The target is a HicB-like antitoxin domain-containing protein from Rhodospirillales.

Target sequence: MAARYYPAILEKSSTGFGVHFPDLDGCTSAGETMEQAAANAEEALALHLSGMRKDGDRIPEPTPLDQVRADPDVTEAARILVRADLPAGRCAST

Starting nanobody, numbered sequentially along the chain: DVQLQASGGGSVQAGGSLRLSCVASQNIPDSWFMGWYRQVPGSQRERVALIFGSRTLYAGSVEGRFTISRDNAKNSIYLQMNNLKPEDSAVYYCRAFSIGSYWGQGTQVTVSS

A model of the two together, with the target as the first chain:
């Protein structure tokens, strides 16, 4: 197992907070509070990476948090690092 | 306002199988996460399986033995549990979340050696 930390962007919305990962297209989550959005982001990240590995996709390296470019269409509420533990090896499941 | 109803728990011998079901009171969009969690008294609730769209995630201790699936037409998710072990004994909860988070009532699974 190896830990990686992916940057995630929190954006405030009318109903809470949205989260997306600049390095991982389609990996999103949300929550009513920043803390819940962050906790849900851990679950979303783990699921997304698990799916990518099962599909044979290459896992992108995390962009360092201080190098994440701002998106002018997004009003950032916060930036966080989200931990993922990547499984060792590529054993076939049986 | 979303209500989840879990069922299918029970007692089984080690090596046996059970199938848990969780029915939602309304349609749950594919943009929501759904999953199964379990808790042994005195411990924190742990993630067992999670599904989002076509992607799934399993706890390492259940990988290869458990399968989560989703039937949108029935507003349901399932957990097929094969080759059960005594350490799988717990109360199992289903969950649906996006901005909000909703939990079902627990269903007890007991695996005797």

Every structure and every effect on binding described here comes from computation, and none has been measured.

Round 1 makes the substitution Leu50Tyr in CDR2 of the nanobody, and the variant is predicted to bind much more weakly than the starting design, which serves as the baseline. Leu50 rests against Glu43 and Leu47 on a target helix. With tyrosine, the complex cannot be modelled reliably, so the new contacts are unknown. A longer, rigid ring may fit poorly where leucine sits.

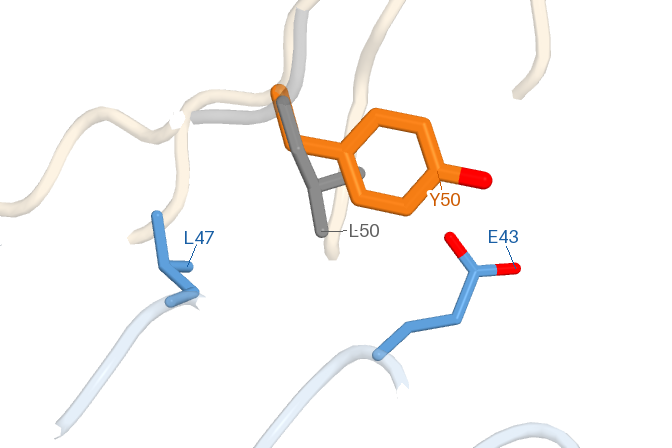
Leu50Tyr laid onto the earlier pose beside target Glu43 and Leu47, with the old side chain gray, the new one orange and target residues blue. The close-ups each come from a single predicted structure, whose polar contacts are dashed; the discussion ignores those that don't recur across predictions.

Round 2 introduces Ser98Gly in CDR3, and predicted binding is much weaker. Ser98 only grazes target Ala30, Gly31 and Asn40, yet the variant has no dependable placement on the target. Such light contacts do not explain the loss. Glycine allows more backbone conformations and may loosen the loop.

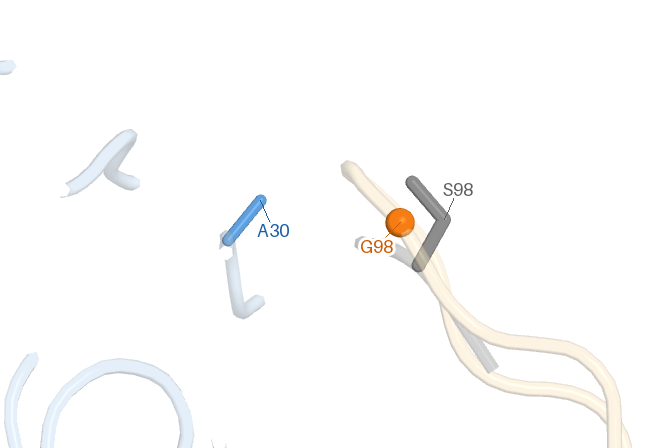
Ser98Gly near target Ala30.

Round 3 combines Phe33Ser in CDR1 with Phe52Val in CDR2. This design is expected to bind far more weakly. In the baseline, Phe33 covers target Ser29, Ala44 and Leu47, and Phe52 also lies against that leucine. Shrinking both side chains presumably strips away hydrophobic cover, but the resulting structure is too uncertain to interpret, and the two effects cannot be separated.

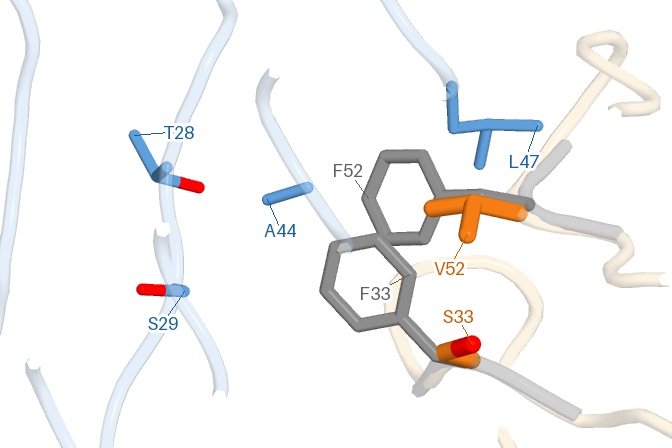
Phe33Ser and Phe52Val laid onto the earlier pose, with target Thr28, Ser29, Ala44 and Leu47.

In round 4, Phe52Arg and Ser98Asp give a design that is predicted to bind much more tightly. Arg52 keeps the contact that phenylalanine makes with target Leu47 and adds hydrogen bonds to the side chain and backbone of Thr28, on a target strand. Arginine plausibly suits this spot because its hydrocarbon stem can lie along a nonpolar surface while its tip donates hydrogen bonds. Position 98, previously in marginal contact, now bonds through its backbone to target Asn40. Either substitution may contribute, and both enter the baseline.

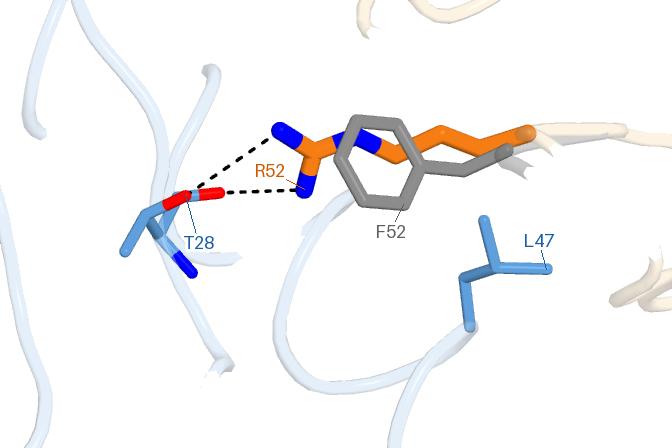
Phe52Arg with target Thr28 and Leu47.

Round 5 pairs Arg52Asp with Thr56Leu, both in CDR2, and the variant is predicted to bind more weakly. Asp52 still meets target Leu47 but loses the bonds to Thr28. Leu56 retains a backbone hydrogen bond to target Ser50 but gives up those that threonine makes to Lys54. Nearby, the nanobody's Arg55 loses contact with target Gly51, the His48 backbone and Asp55. These losses probably account for the decline, and the baseline stands.

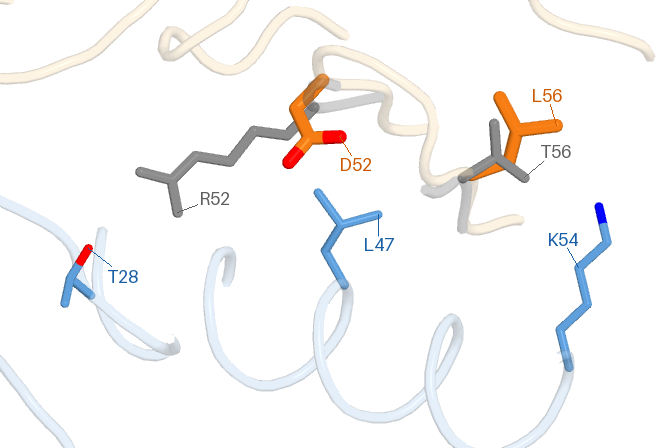
Arg52Asp and Thr56Leu with target Thr28, Leu47 and Lys54.

Round 6 tests Leu50His, for which the prediction is much weaker binding. The leucine's contacts with target Glu43 and Leu47 give way to a complex that cannot be positioned with confidence. Histidine and tyrosine both bring a flat ring with polar atoms, which suggests that this site prefers a branched aliphatic side chain.

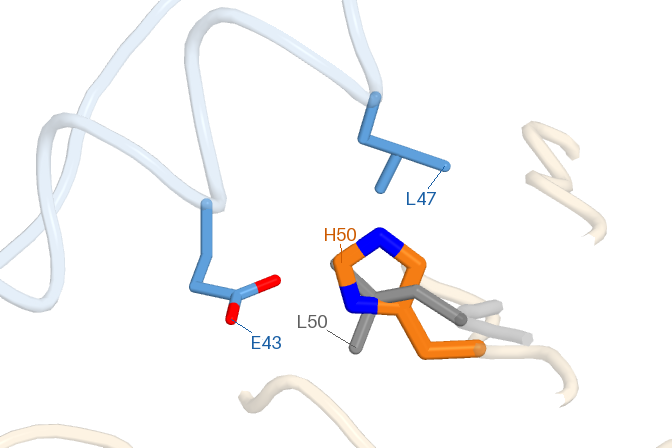
Leu50His with target Glu43 and Leu47.

With Arg55Thr in CDR2, round 7 yields a variant that is predicted to bind more tightly. Arg55 touches target Leu47 and Gly51, hydrogen-bonds to His48 and forms a salt bridge with the target's Asp55. Threonine keeps only the Leu47 contact, and the backbone bond from nanobody Asp98 to target Asn40 also disappears. The contacts therefore do not explain the gain, although exposed polar interactions of a long, flexible side chain can be worth less than they appear. Thr55 is carried forward.

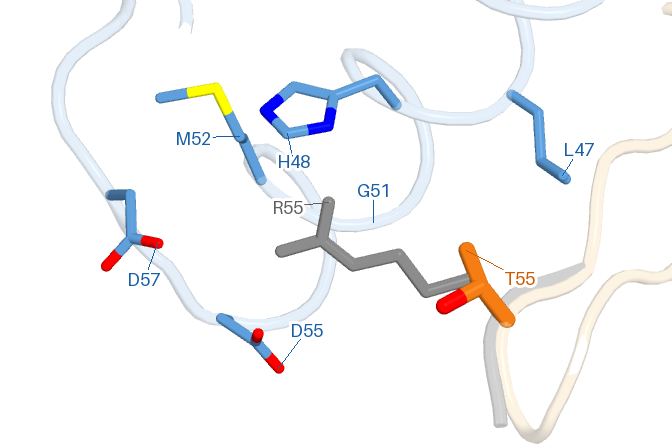
Arg55Thr with target Leu47, His48, Gly51, Met52, Asp55 and Asp57.

Round 8 makes Asp98Gly, and the design is expected to bind much more weakly. Asp98 only skims target Ala30, Gly31 and Asn40, and glycine actually restores the backbone bond to Asn40. However, Arg95 in CDR3 loses its salt bridge with target Glu43. Together with round 2, this suggests that position 98 matters through the shape or stiffness of the loop more than through direct contact.

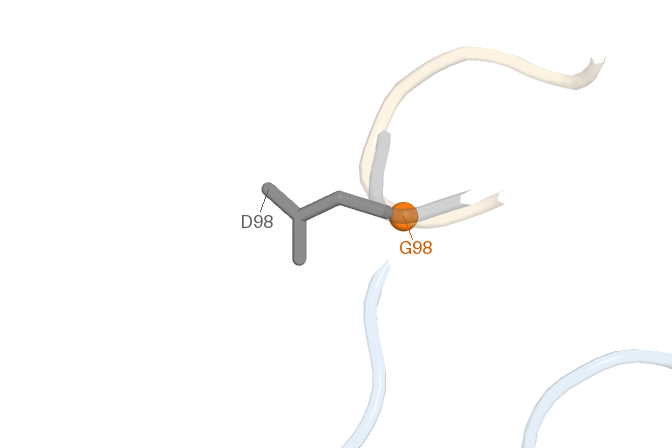
Asp98Gly, with no target residue near enough to be drawn.

Round 9 changes CDR2 with Thr55Ile and Leu57Ala. Predicted binding becomes far weaker. Ile55 meets target Leu47 as threonine does, while Ala57 keeps Leu47 but no longer reaches Ala46 or Ser50 on the same helix. The salt bridge from nanobody Arg95 to target Glu43 is again lost. Reduced coverage of the helix is a plausible cause, though an effect of Ile55 cannot be excluded.

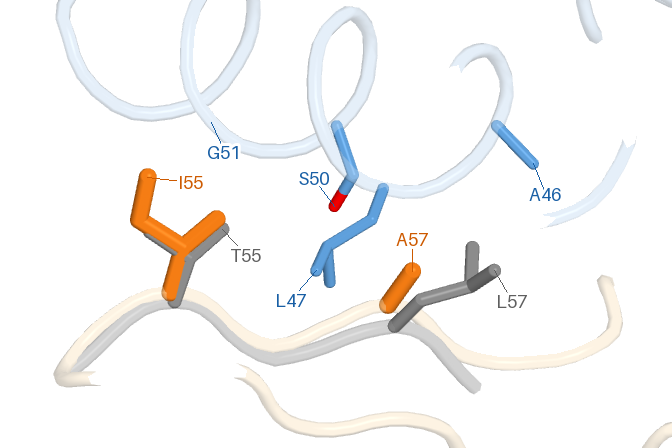
Thr55Ile and Leu57Ala with target Ala46, Leu47, Ser50 and Gly51.

In round 10, Thr56Trp in CDR2 and Phe97Trp in CDR3 produce a variant predicted to bind much more weakly. Trp56 preserves the backbone bonds to target Ser50 and Lys54, but trades threonine's side-chain hydrogen bond to Lys54 for packing against it. Trp97 contacts target Asn40 and Glu43, as phenylalanine does, while Arg47 in the nanobody framework stops packing against Glu43. The missing hydroxyl or the added bulk at either site could be responsible.

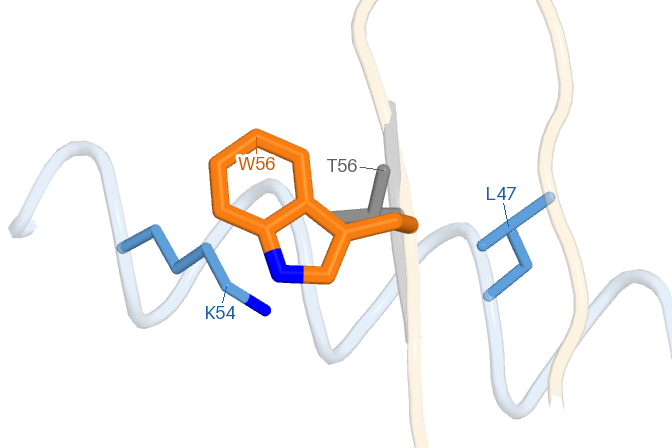
Thr56Trp with target Leu47 and Lys54.

Round 11 introduces Gly100Lys and Ser101Glu in CDR3, and this design is predicted to bind more tightly. Where glycine hardly reaches Glu32 on a target loop, Lys100 lies against it. Positive charge beside this acidic residue may help, although the model shows no salt bridge. Glu101, like the serine it replaces, only brushes target Gln36. The new contact points toward the lysine without isolating its effect, and both substitutions join the baseline.

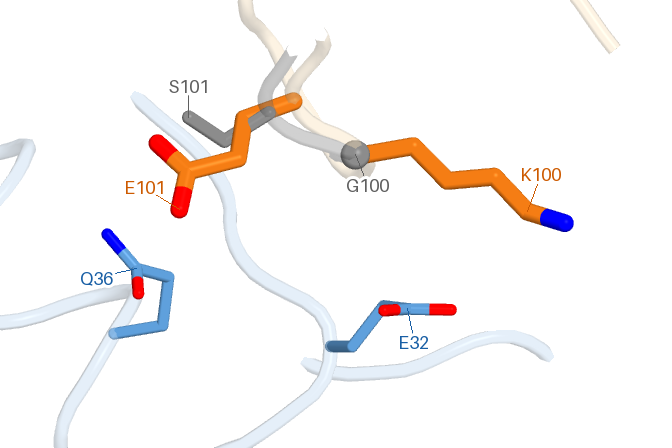
Gly100Lys and Ser101Glu with target Glu32 and Gln36.

Round 12 applies Asp98Gly and Lys100Gly, giving weaker predicted binding. Position 98 remains in light contact with the target, Gly100 only grazes target Glu32 and Gln36, and nanobody Phe33 loses target Ser29. The outcome fits the earlier results for glycine at position 98, so it cannot establish what Lys100 contributes alone. The baseline is kept.

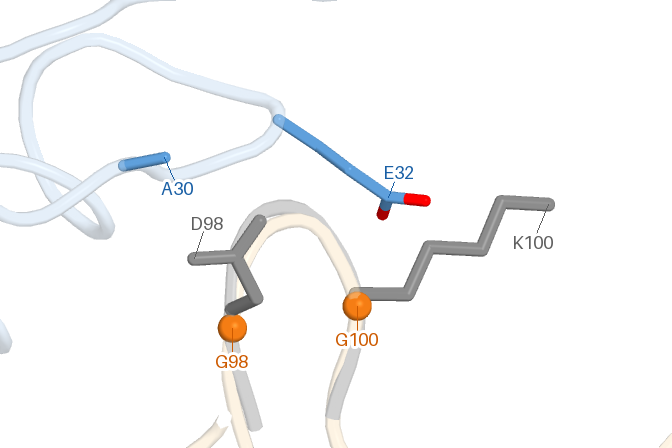
Asp98Gly and Lys100Gly with target Ala30 and Glu32.

Round 13 combines Leu57Glu in CDR2 with Ile99Leu in CDR3. The variant is expected to bind far more weakly, and it sits differently on the target. Glu57 puts a charge where leucine covers target Ala46, Leu47 and Ser50, and makes little contact. Ile99 nestles against target Thr15, Gly16, Ala30, Gly31 and Glu32, pairing backbone to backbone with Glu32. Leu99 instead meets target Gly18, Val19 and Thr28 and bonds through its backbone to Ser13.

In the shifted pose, nanobody Arg52 exchanges target Thr28 for the Gly26 backbone, Arg95 bonds to the target Ala30 backbone, and Phe97 takes over target Ser29 from Phe33. These new contacts apparently do not compensate, and either substitution could drive the shift.

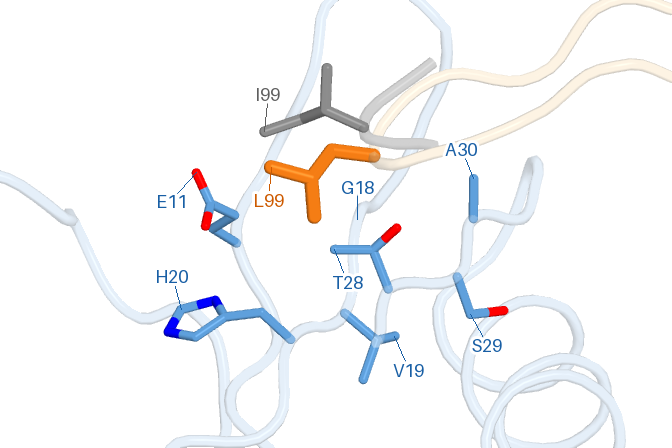
Ile99Leu, with the old binder laid onto the new pose, near target Gly18, Val19, Thr28, Ser29 and Ala30.

For round 14, which makes Phe97Val and Asp98Ser, the prediction is much weaker binding. The smaller Val97 keeps target Asn40 but loses Glu43, while Ser98 touches the target as lightly as aspartate does. Nanobody Phe33 also loses target Ser29, and Arg52 loses its bond to the Thr28 side chain. Removing the ring may unsettle the wider interface, but the return to serine could contribute too.

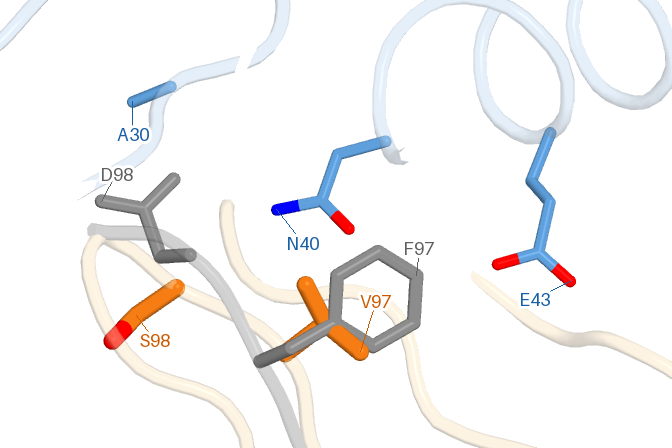
Phe97Val and Asp98Ser with target Ala30, Asn40 and Glu43.

Round 15 pairs Ile51Leu in CDR2 with Phe97Ile, and the design is predicted to bind much more weakly. Position 51 stays at the fringe of target Leu47, and Ile97 still meets target Asn40 and Glu43. Nanobody Lys100 gains a salt bridge with target Glu32, but Phe33, Arg52 and Arg95 lose, respectively, the contact with target Ser29, the bond to the Thr28 side chain and the bond to Asn40. Phenylalanine's size and shape may help seat the surrounding residues, although every replacement for it comes with another substitution.

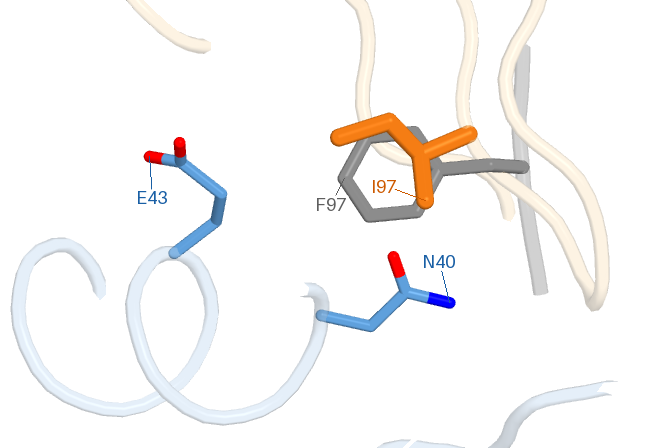
Phe97Ile with target Asn40 and Glu43.

Round 16 tests Phe33Asn, and predicted binding is far weaker. The ring spans target Ser29, Ala44 and Leu47, whereas asparagine only grazes Leu47. Nanobody Leu50 also loses contact with target Glu43. This single substitution supports the inference from round 3 that a small polar residue cannot cover this largely nonpolar patch between strand and helix.

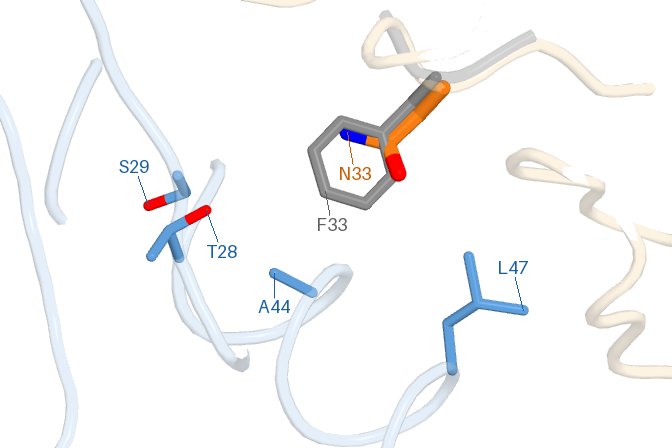
Phe33Asn with target Thr28, Ser29, Ala44 and Leu47.

The best design is the round 11 baseline, which carries Phe52Arg, Arg55Thr, Ser98Asp, Gly100Lys and Ser101Glu. Its interface is modelled with confidence, and it is predicted to bind much more tightly than the starting nanobody.

Final sequence: DVQLQASGGGSVQAGGSLRLSCVASQNIPDSWFMGWYRQVPGSQRERVALIRGSTTLYAGSVEGRFTISRDNAKNSIYLQMNNLKPEDSAVYYCRAFDIKEYWGQGTQVTVSS

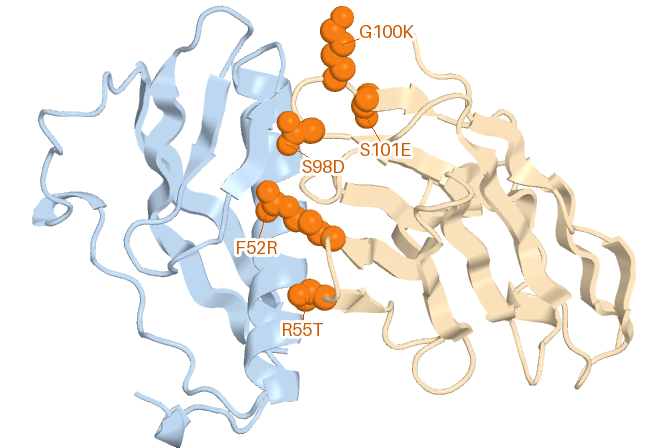
The final complex, with the target pale blue, the nanobody pale orange and the side chains that differ from the start as orange spheres.

The predictions favor a binder that covers the target helix around Leu47 with well-fitted nonpolar side chains: the binder's Phe33 and Leu50, with Leu57 alongside and threonine in preference to arginine at position 55. Target Glu43 is met by a hydrogen bond from framework Tyr37 and salt bridges from the binder's Arg47 and Arg95, the latter also bonding to target Asn40. Tyr37, Arg47 and Arg95 are never varied, so their value is inferred from the models.

Around this core, the favored binder has a long hydrogen-bond donor at position 52 for target Thr28 and a hydroxyl at position 56 for target Lys54. Its CDR3 places Phe97 against target Asn40 and Glu43, and Ile99 and Lys100 beside target Glu32, with Asp98 and Glu101 at the margin. These preferences, like that for Leu57, rest on paired substitutions and are less certain individually.

The predictions argue most clearly against polar rings at binder position 50, a small polar residue at 33 and glycine at 98. More tentatively, they disfavor shortening or charging position 57, replacing Thr56 with a large hydrophobic residue, and altering Phe97 or Ile99, even conservatively.